Mutating a minibinder against a Lactobacillales relaxase

The target is a relaxase/mobilization nuclease domain-containing protein from Lactobacillales, possibly a single domain of it.

Target sequence: PTWKDQIRQAVDHTMQNPLIRDFQAFQADLKQQAVKVWERGKHLTYQLLGTNYKSRGTKLGLDYEKETIFNELASRQTQARINQQPVRTINATIDPAQSNPGRTPKLPGHSDSTASHS

Starting minibinder: MSEEEEVRFYVRLFRKGEGGRKTMEKLWRRNPRLAYRVANRMKSPVVKRFLLNILAEMDAEAAQ

The two are predicted to dock like this:
């Protein structure tokens, strides 16, 4: 594969990891793959470490442009914040009529408590 | 050119990196239904979300 393909493959690998949610994490993961990335104005520039081979994301393809990457990272960060609010959604409204917290607690070691919760 | 042929043309264009935001905006102005078909046909989830976001922005601005 060409040196541009190597950069493309590294970015593709990084973006397959949904835990990459901000630019610092994006940069760090690419660095583990010997790719440096930095912002320059409206562009991202990628470089294979240890070489003179660098390219703007626009020359690599739409997947690699700043707007595309930042849109995805922002979306992931928004989703992570939604997922971090389970208390507001799950616990506040579920149980006014039927779940009394102290009603029938499952005792440790009871076979009823071995059901996997899905 | 049939609509399906035009969809394949734009999908290929974006996959090659030969189109971007301005390309999708121009496509939306000409035929917003076709623009959505193109975005939804993209295999890359990252690109698909980006293109759909552009189309949502265009729709929202047109509705103001």
């Amino acid at each position: 594969p060409t040196w541009k393909d190597q950069i493309r493959q590294a970015v593709d690998h990084t973006m397959q990891n949904p835990l990459i949610r901000d630019f610092q994490a994006f940069q760090a993961d690419l660095k583990q793959q010997a790719v440096k990335v930095w912002e320059r104005g409206k562009h991202l520039t990628y470089q294979l470490l240890g070489t003179n081979y660098k390219s703007r994301g626009t020359k690599l393809g739409l997947d690699y442009e700043k707007e595309t990457i930042f849109n995805e990272l922002a979306s992931r960060q928004t989703q992570a914040r939604i997922n971090q609010q389970p208390v507001r959604t799950i616990n506040a409204t579920i149980d006014p009529a039927q779940s009394n917290p102290g009603r029938t607690p499952k005792l440790p070691g009871h076979s009823d408590s071995t059901a996997s919760h899905s | 050119m049939s609509e399906e042929e035009e969809v394949r043309f734009y999908v290929r264009l974006f996959r090659k990196g030969e189109g971007g935001r301005k390309t999708m905006e121009k496509l939306w102005r000409r035929n917003p239904r076709l623009a959505y078909r193109v975005a939804n046909r993209m295999k890359s989830p990252v690109v698909k979300r980006f293109l759909l976001n552009i189309l949502a922005e265009m729709d929202a601005e047109a509705a103001q």

Every structure and binding effect described here is computed, and none is measured.

1. Q: What does Leu51Lys, in the binder's fourth helix, do? A: Predicted affinity falls sharply. Leu51 grazes the target's Leu62, whereas the lysine design cannot be placed reliably on the target. A charge is probably unwelcome beside that hydrophobic side chain. The starting design remains the incumbent, the best so far.

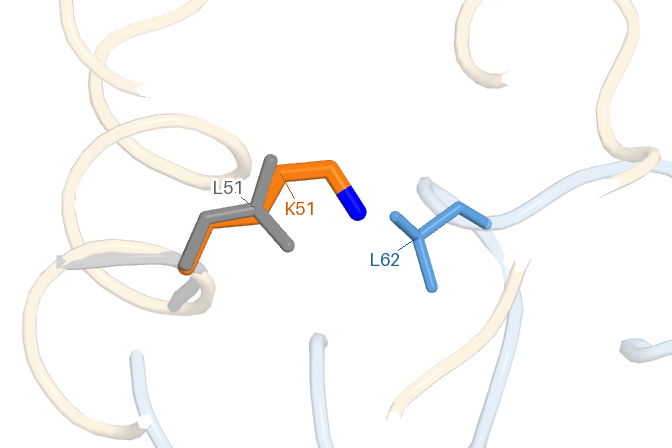
Leu51Lys overlaid on the earlier pose near target Leu62, with the old side chain gray, the new one orange and target residues blue. These views use one predicted model apiece and draw its polar contacts as dashes; the text follows the consensus of the predictions, so the two can differ.

2. Q: How does Arg21Leu, in the second helix, fare? A: It is predicted to bind far worse and is dropped. Arg21 lies against the target's Glu67 and forms a salt bridge with it. Leucine cannot pair with a carboxylate, which may explain why no dependable binding mode emerges.

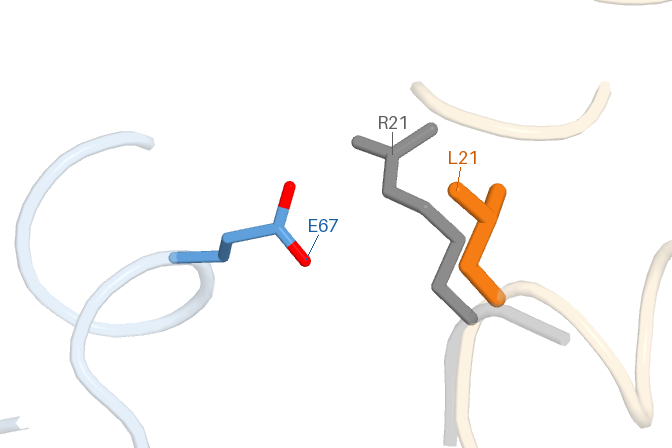
Arg21Leu overlaid on the earlier pose, with target Glu67.

3. Q: What about Arg21Glu + Phe50Trp, in the second and fourth helices? A: The pair is predicted to destabilize the complex severely, leaving its geometry uncertain. Glutamate would put like charges together at the target's Glu67, while tryptophan must fit where Phe50 meets the target's Leu62, Glu67, Thr68 and Asn71. Either mutation could be responsible, and neither is kept.

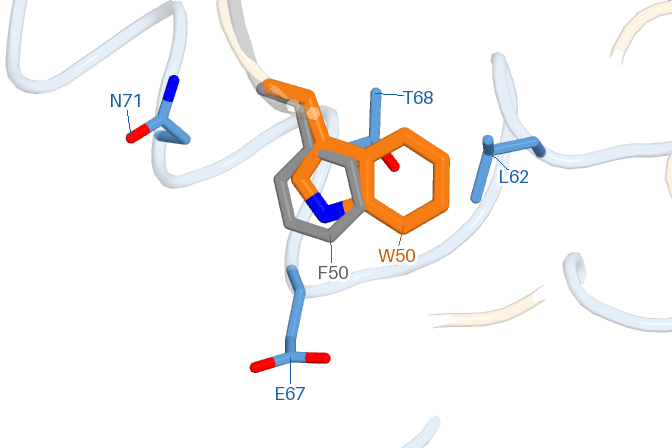
Phe50Trp overlaid on the earlier pose, with target Leu62, Glu67, Thr68 and Asn71.

4. Q: What follows from Arg49Asn, in the fourth helix? A: Predicted affinity falls steeply, and the incumbent stays. Arg49 forms a salt bridge with the target's Glu72. Asparagine is shorter and neutral, so it presumably cannot replace that link, and the design has no trustworthy placement.

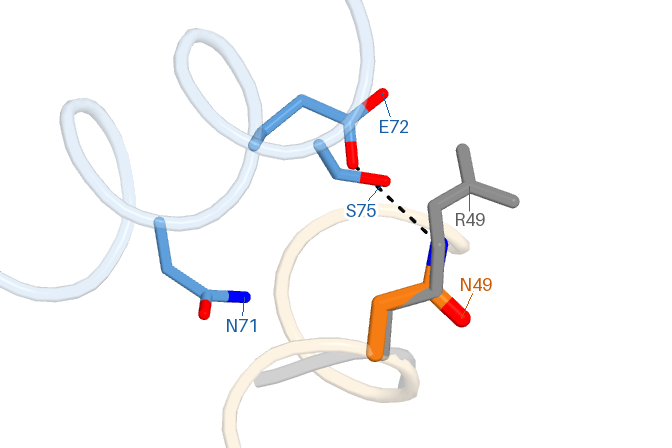
Arg49Asn with target Asn71, Glu72 and Ser75.

5. Q: How does the first helix respond to Phe14Trp? A: The design is predicted to bind much worse and is set aside. Phe14 rests against the target's Leu62. Tryptophan is also aromatic, but its larger ring may not fit, though the model is too uncertain to show a clash.

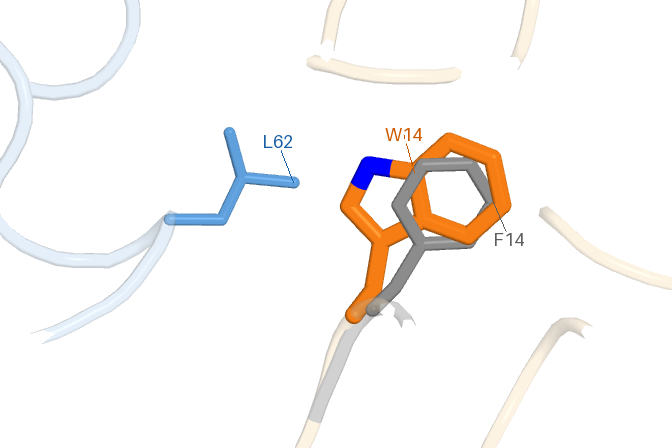
Phe14Trp overlaid on the earlier pose, with target Leu62.

6. Q: What is the effect of Val47Leu, in the fourth helix? A: It is predicted to destabilize the complex greatly, so valine stays. Val47 nestles against the target's Leu62 and Asp63, while the leucine design finds no convincing arrangement. Leucine reaches farther and branches differently, suggesting that shape matters here as well as hydrophobicity.

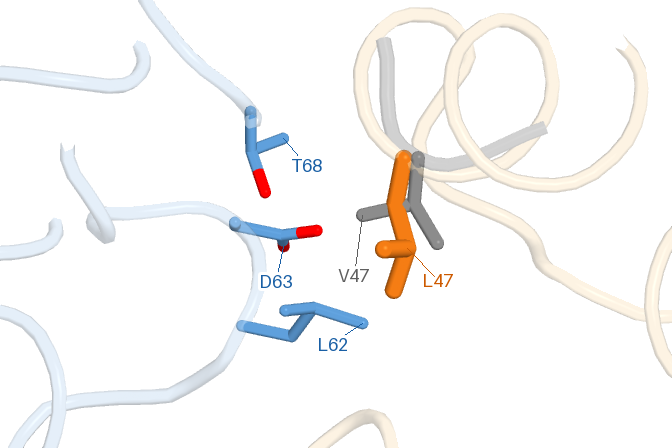
Val47Leu with target Leu62, Asp63 and Thr68.

7. Q: And Val46Ile, one position earlier? A: Predicted affinity rises, and this design becomes the incumbent. Val46 touches the target's Met15, Thr68 and Glu72; isoleucine keeps Met15 and Glu72. It retains valine's branching and adds a carbon, perhaps filling the space better, although the contacts alone do not explain the gain.

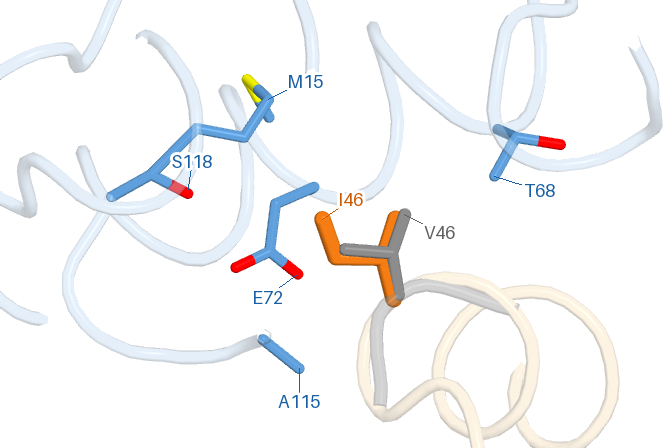
Val46Ile, with the old binder overlaid on the new pose, near target Met15, Thr68 and Glu72.

8. Q: What comes of Gly20Ala, in the second helix? A: It is predicted to stabilize the complex and joins Ile46 in the incumbent. Glycine makes no lasting contact, whereas alanine's methyl group reaches the target's Leu62. The added hydrophobic contact is a likely reason, and alanine's preference for helices may help too.

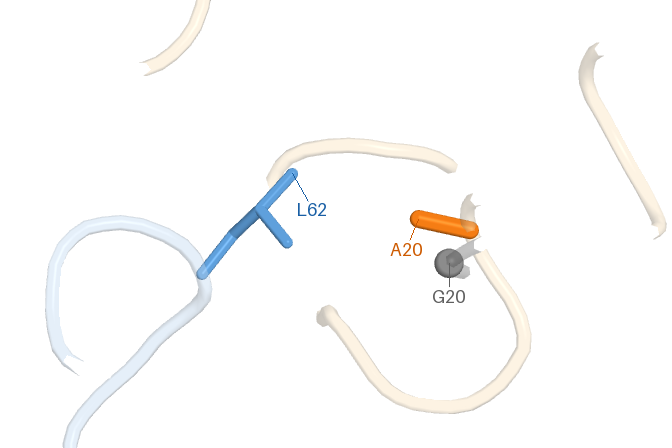
Gly20Ala with target Leu62.

9. Q: Where does Asn53Tyr, in the fourth helix, leave the design? A: It is predicted to bind far worse and is discarded. Asn53 hydrogen-bonds to the target's Asn71, which tyrosine only brushes. The binder's Ile46 also loses a contact with the target's Thr68, one that comes and goes between designs. The long ring may sit poorly here.

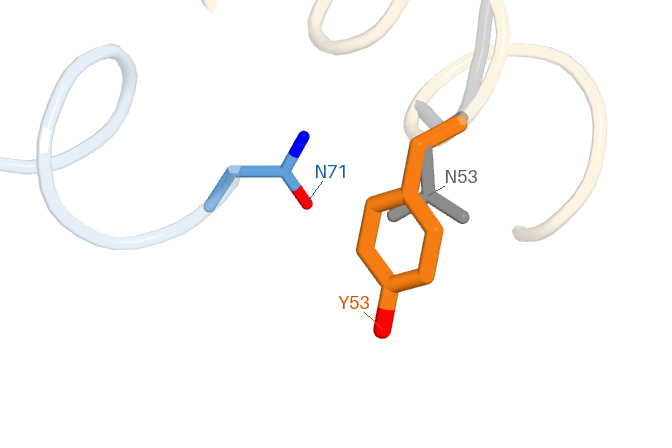
Asn53Tyr, with the old binder overlaid on the new pose, near target Asn71.

10. Q: What happens with Ser44Asp, in the loop before the fourth helix? A: Predicted affinity falls heavily, and serine is retained. Ser44 hydrogen-bonds to the target's Asp63. Aspartate would replace that hydroxyl with a repelling negative charge, a plausible reason why no reliable complex is modelled.

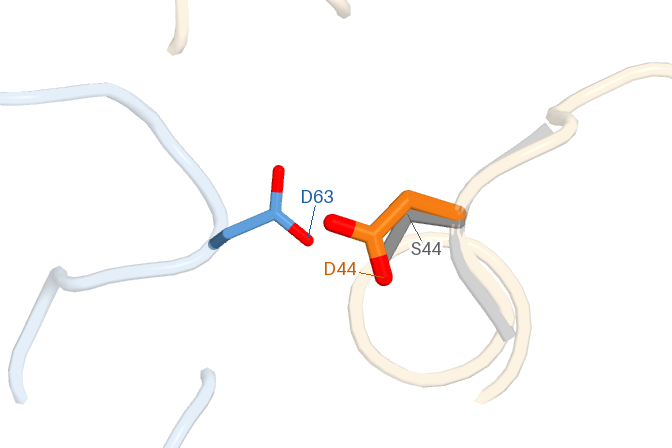
Ser44Asp overlaid on the earlier pose, with target Asp63.

11. Q: What does Arg15Glu do in the first helix? A: Predicted affinity holds roughly level, so the incumbent stands. Arg15 has no persistent partner, and glutamate only skims the target's Gly61 and Leu62. The binder's Phe14 regains a lapsed contact with that leucine, without evident benefit. Position 15 seems too peripheral for its charge to matter.

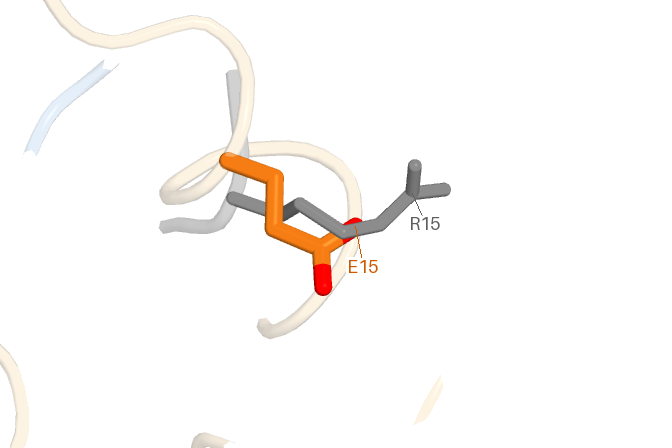
Arg15Glu, with no target residue near enough to draw.

12. Q: How does Glu18Gly + Trp28Tyr, in the first loop and second helix, compare? A: This design is predicted to bind better, and both mutations are carried forward. Glycine gives up Glu18's contact with the target's Thr58 but preserves the backbone hydrogen bond to the target's Glu65. Neither residue at position 28 steadily engages the target. Elsewhere, the binder's Phe14 recovers its contact with the target's Leu62, and Ile46 parts from the target's Thr68. Removing a negative charge near an acidic surface could help, but neither mutation is tested alone, so neither can take the credit.

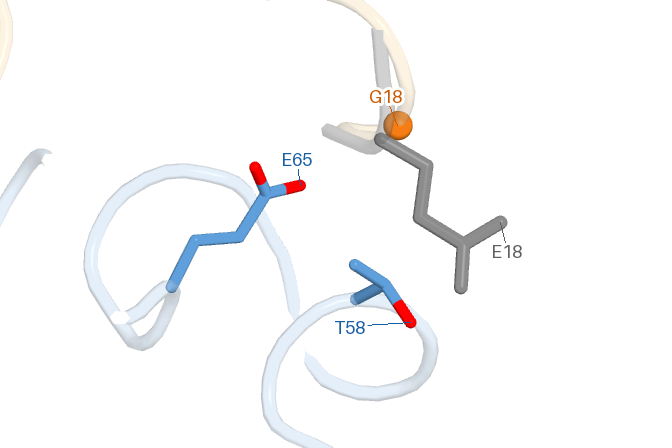
Glu18Gly, with the old binder overlaid on the new pose, near target Thr58 and Glu65.

13. Q: What about Lys16Arg, in the first helix? A: Predicted affinity is essentially unchanged, and lysine stays. Lys16 lightly touches the target's Thr58, Gly61 and Leu62, while arginine grazes only Thr58. The charge is conserved, and such glancing contacts probably contribute little.

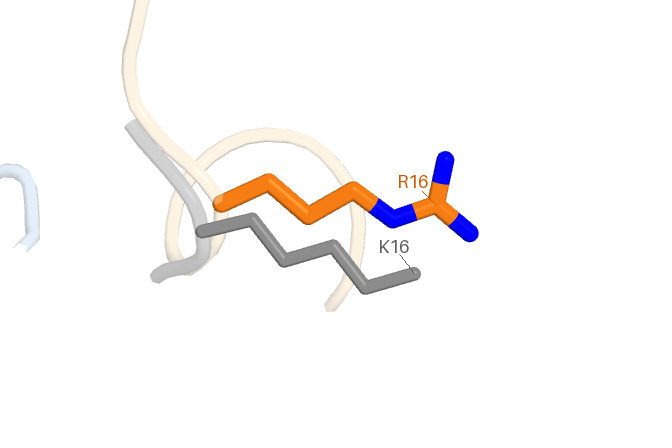
Lys16Arg, with no target residue near enough to draw.

14. Q: What results from Phe50Lys, in the fourth helix? A: It is predicted to destabilize the complex badly and is not kept. Lysine abandons the ring's contacts with the target's Leu62, Glu67, Thr68 and Asn71 for a salt bridge to Glu65, and the binder shifts. Its Phe14, Arg15 and Lys16 make new polar links to the target's Leu62, Asp63 and Arg8, respectively. Meanwhile, its Gly18, Arg21 and Ser44 lose theirs to the target's Glu65, Glu67 and Asp63. The new links apparently cannot make up for the ring and the arrangement it supports.

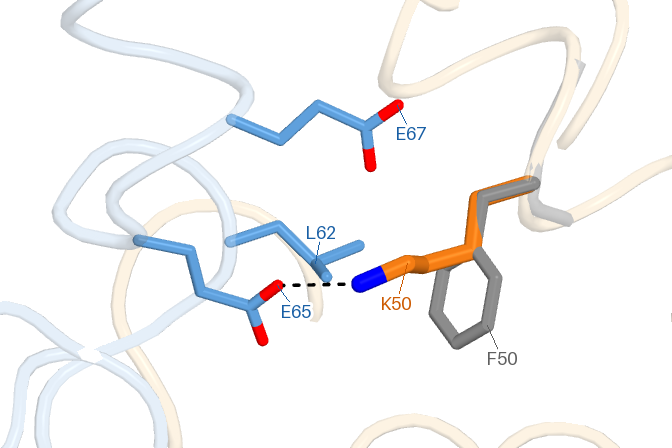
Phe50Lys, with the old binder overlaid on the new pose, near target Leu62, Glu65 and Glu67.

15. Q: How does Arg49Tyr fare in the same helix? A: Predicted affinity falls a long way, so arginine remains. Tyrosine trades the salt bridge to the target's Glu72 for contact with its Asn71 and Ser75, and the binder moves. Together with the asparagine result, this suggests that position 49 needs a long, positively charged side chain.

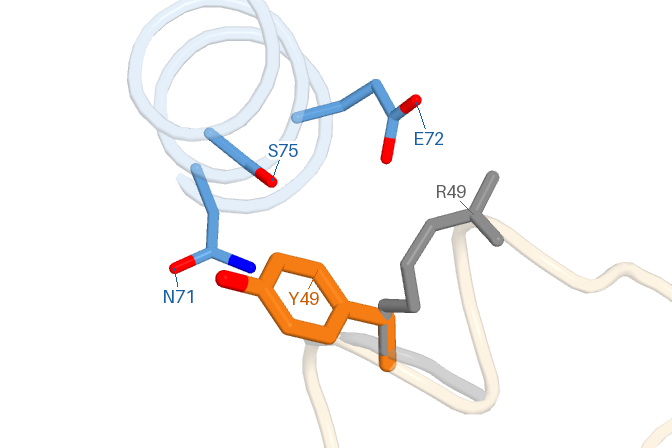
Arg49Tyr with target Asn71, Glu72 and Ser75.

16. Q: And Asn53His, a turn farther along? A: The design is predicted to bind about as well as the incumbent, which stays. Histidine leans against the target's Asn71 in place of the hydrogen bond, while the binder's Ile46 exchanges the target's Met15 for Thr68. That hydrogen bond therefore looks replaceable, and tyrosine's penalty more likely reflects its size or fit.

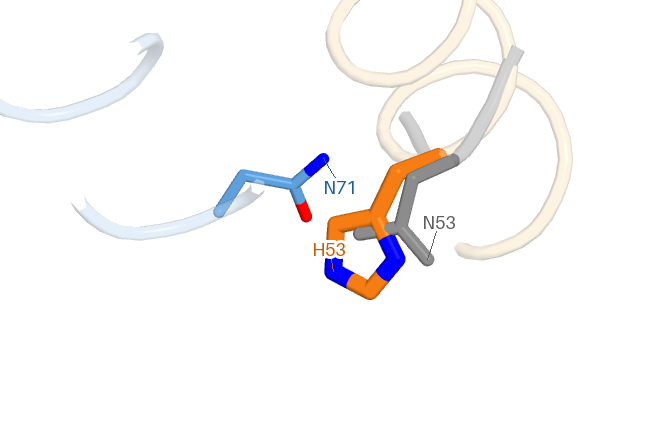
Asn53His with target Asn71.

17. Q: What does Arg15Glu do now that Gly18 and Tyr28 are present? A: Again predicted affinity hardly moves, and the mutation is not adopted. Arginine and glutamate both just brush the target's Gly61 and Leu62, consistent with a position at the rim of the interface.

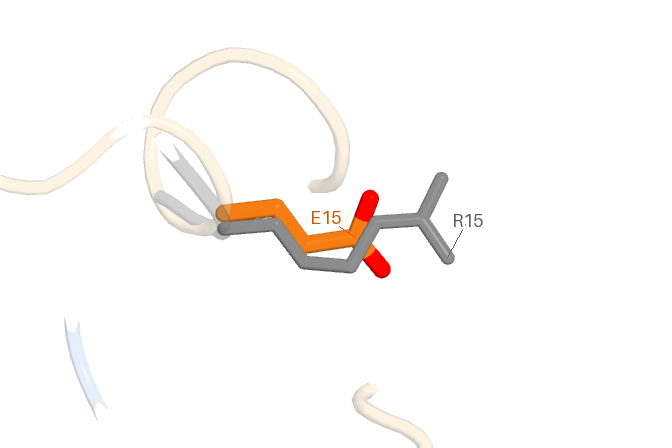
Arg15Glu in this later design, with no target residue near enough to draw.

The best design is the twelfth, carrying Glu18Gly + Gly20Ala + Trp28Tyr + Val46Ile. It is predicted to bind far better than the starting design, with a confidently modelled interface.

Final sequence: MSEEEEVRFYVRLFRKGGGARKTMEKLYRRNPRLAYRVANRMKSPIVKRFLLNILAEMDAEAAQ

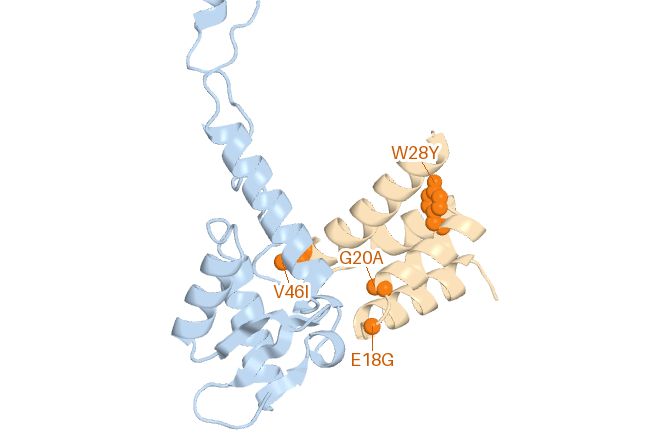
The final complex, with the target pale blue, the binder pale orange and side chains that differ from the start as orange spheres.

The predictions favor a closely fitted hydrophobic cluster around the target's Leu62, made of the binder's Phe14, Ala20, Val47, Phe50 and Leu51. Beside it, they prefer isoleucine to valine at binder position 46, against the target's Met15 and Glu72.

Around this cluster, they favor partners for the target's acidic residues: the binder's Arg21 for Glu67, Arg49 for Glu72, the Ser44 hydroxyl for Asp63 and the backbone at position 18 for Glu65. Facing the target's Asn71, binder position 53 accepts asparagine or histidine, while positions 15 and 16 tolerate the substitutions tried.

They disfavor lysine at binder positions 50 and 51, larger side chains at 14 and 47, tyrosine at 53, aspartate at 44 and the loss of either salt-bridging arginine.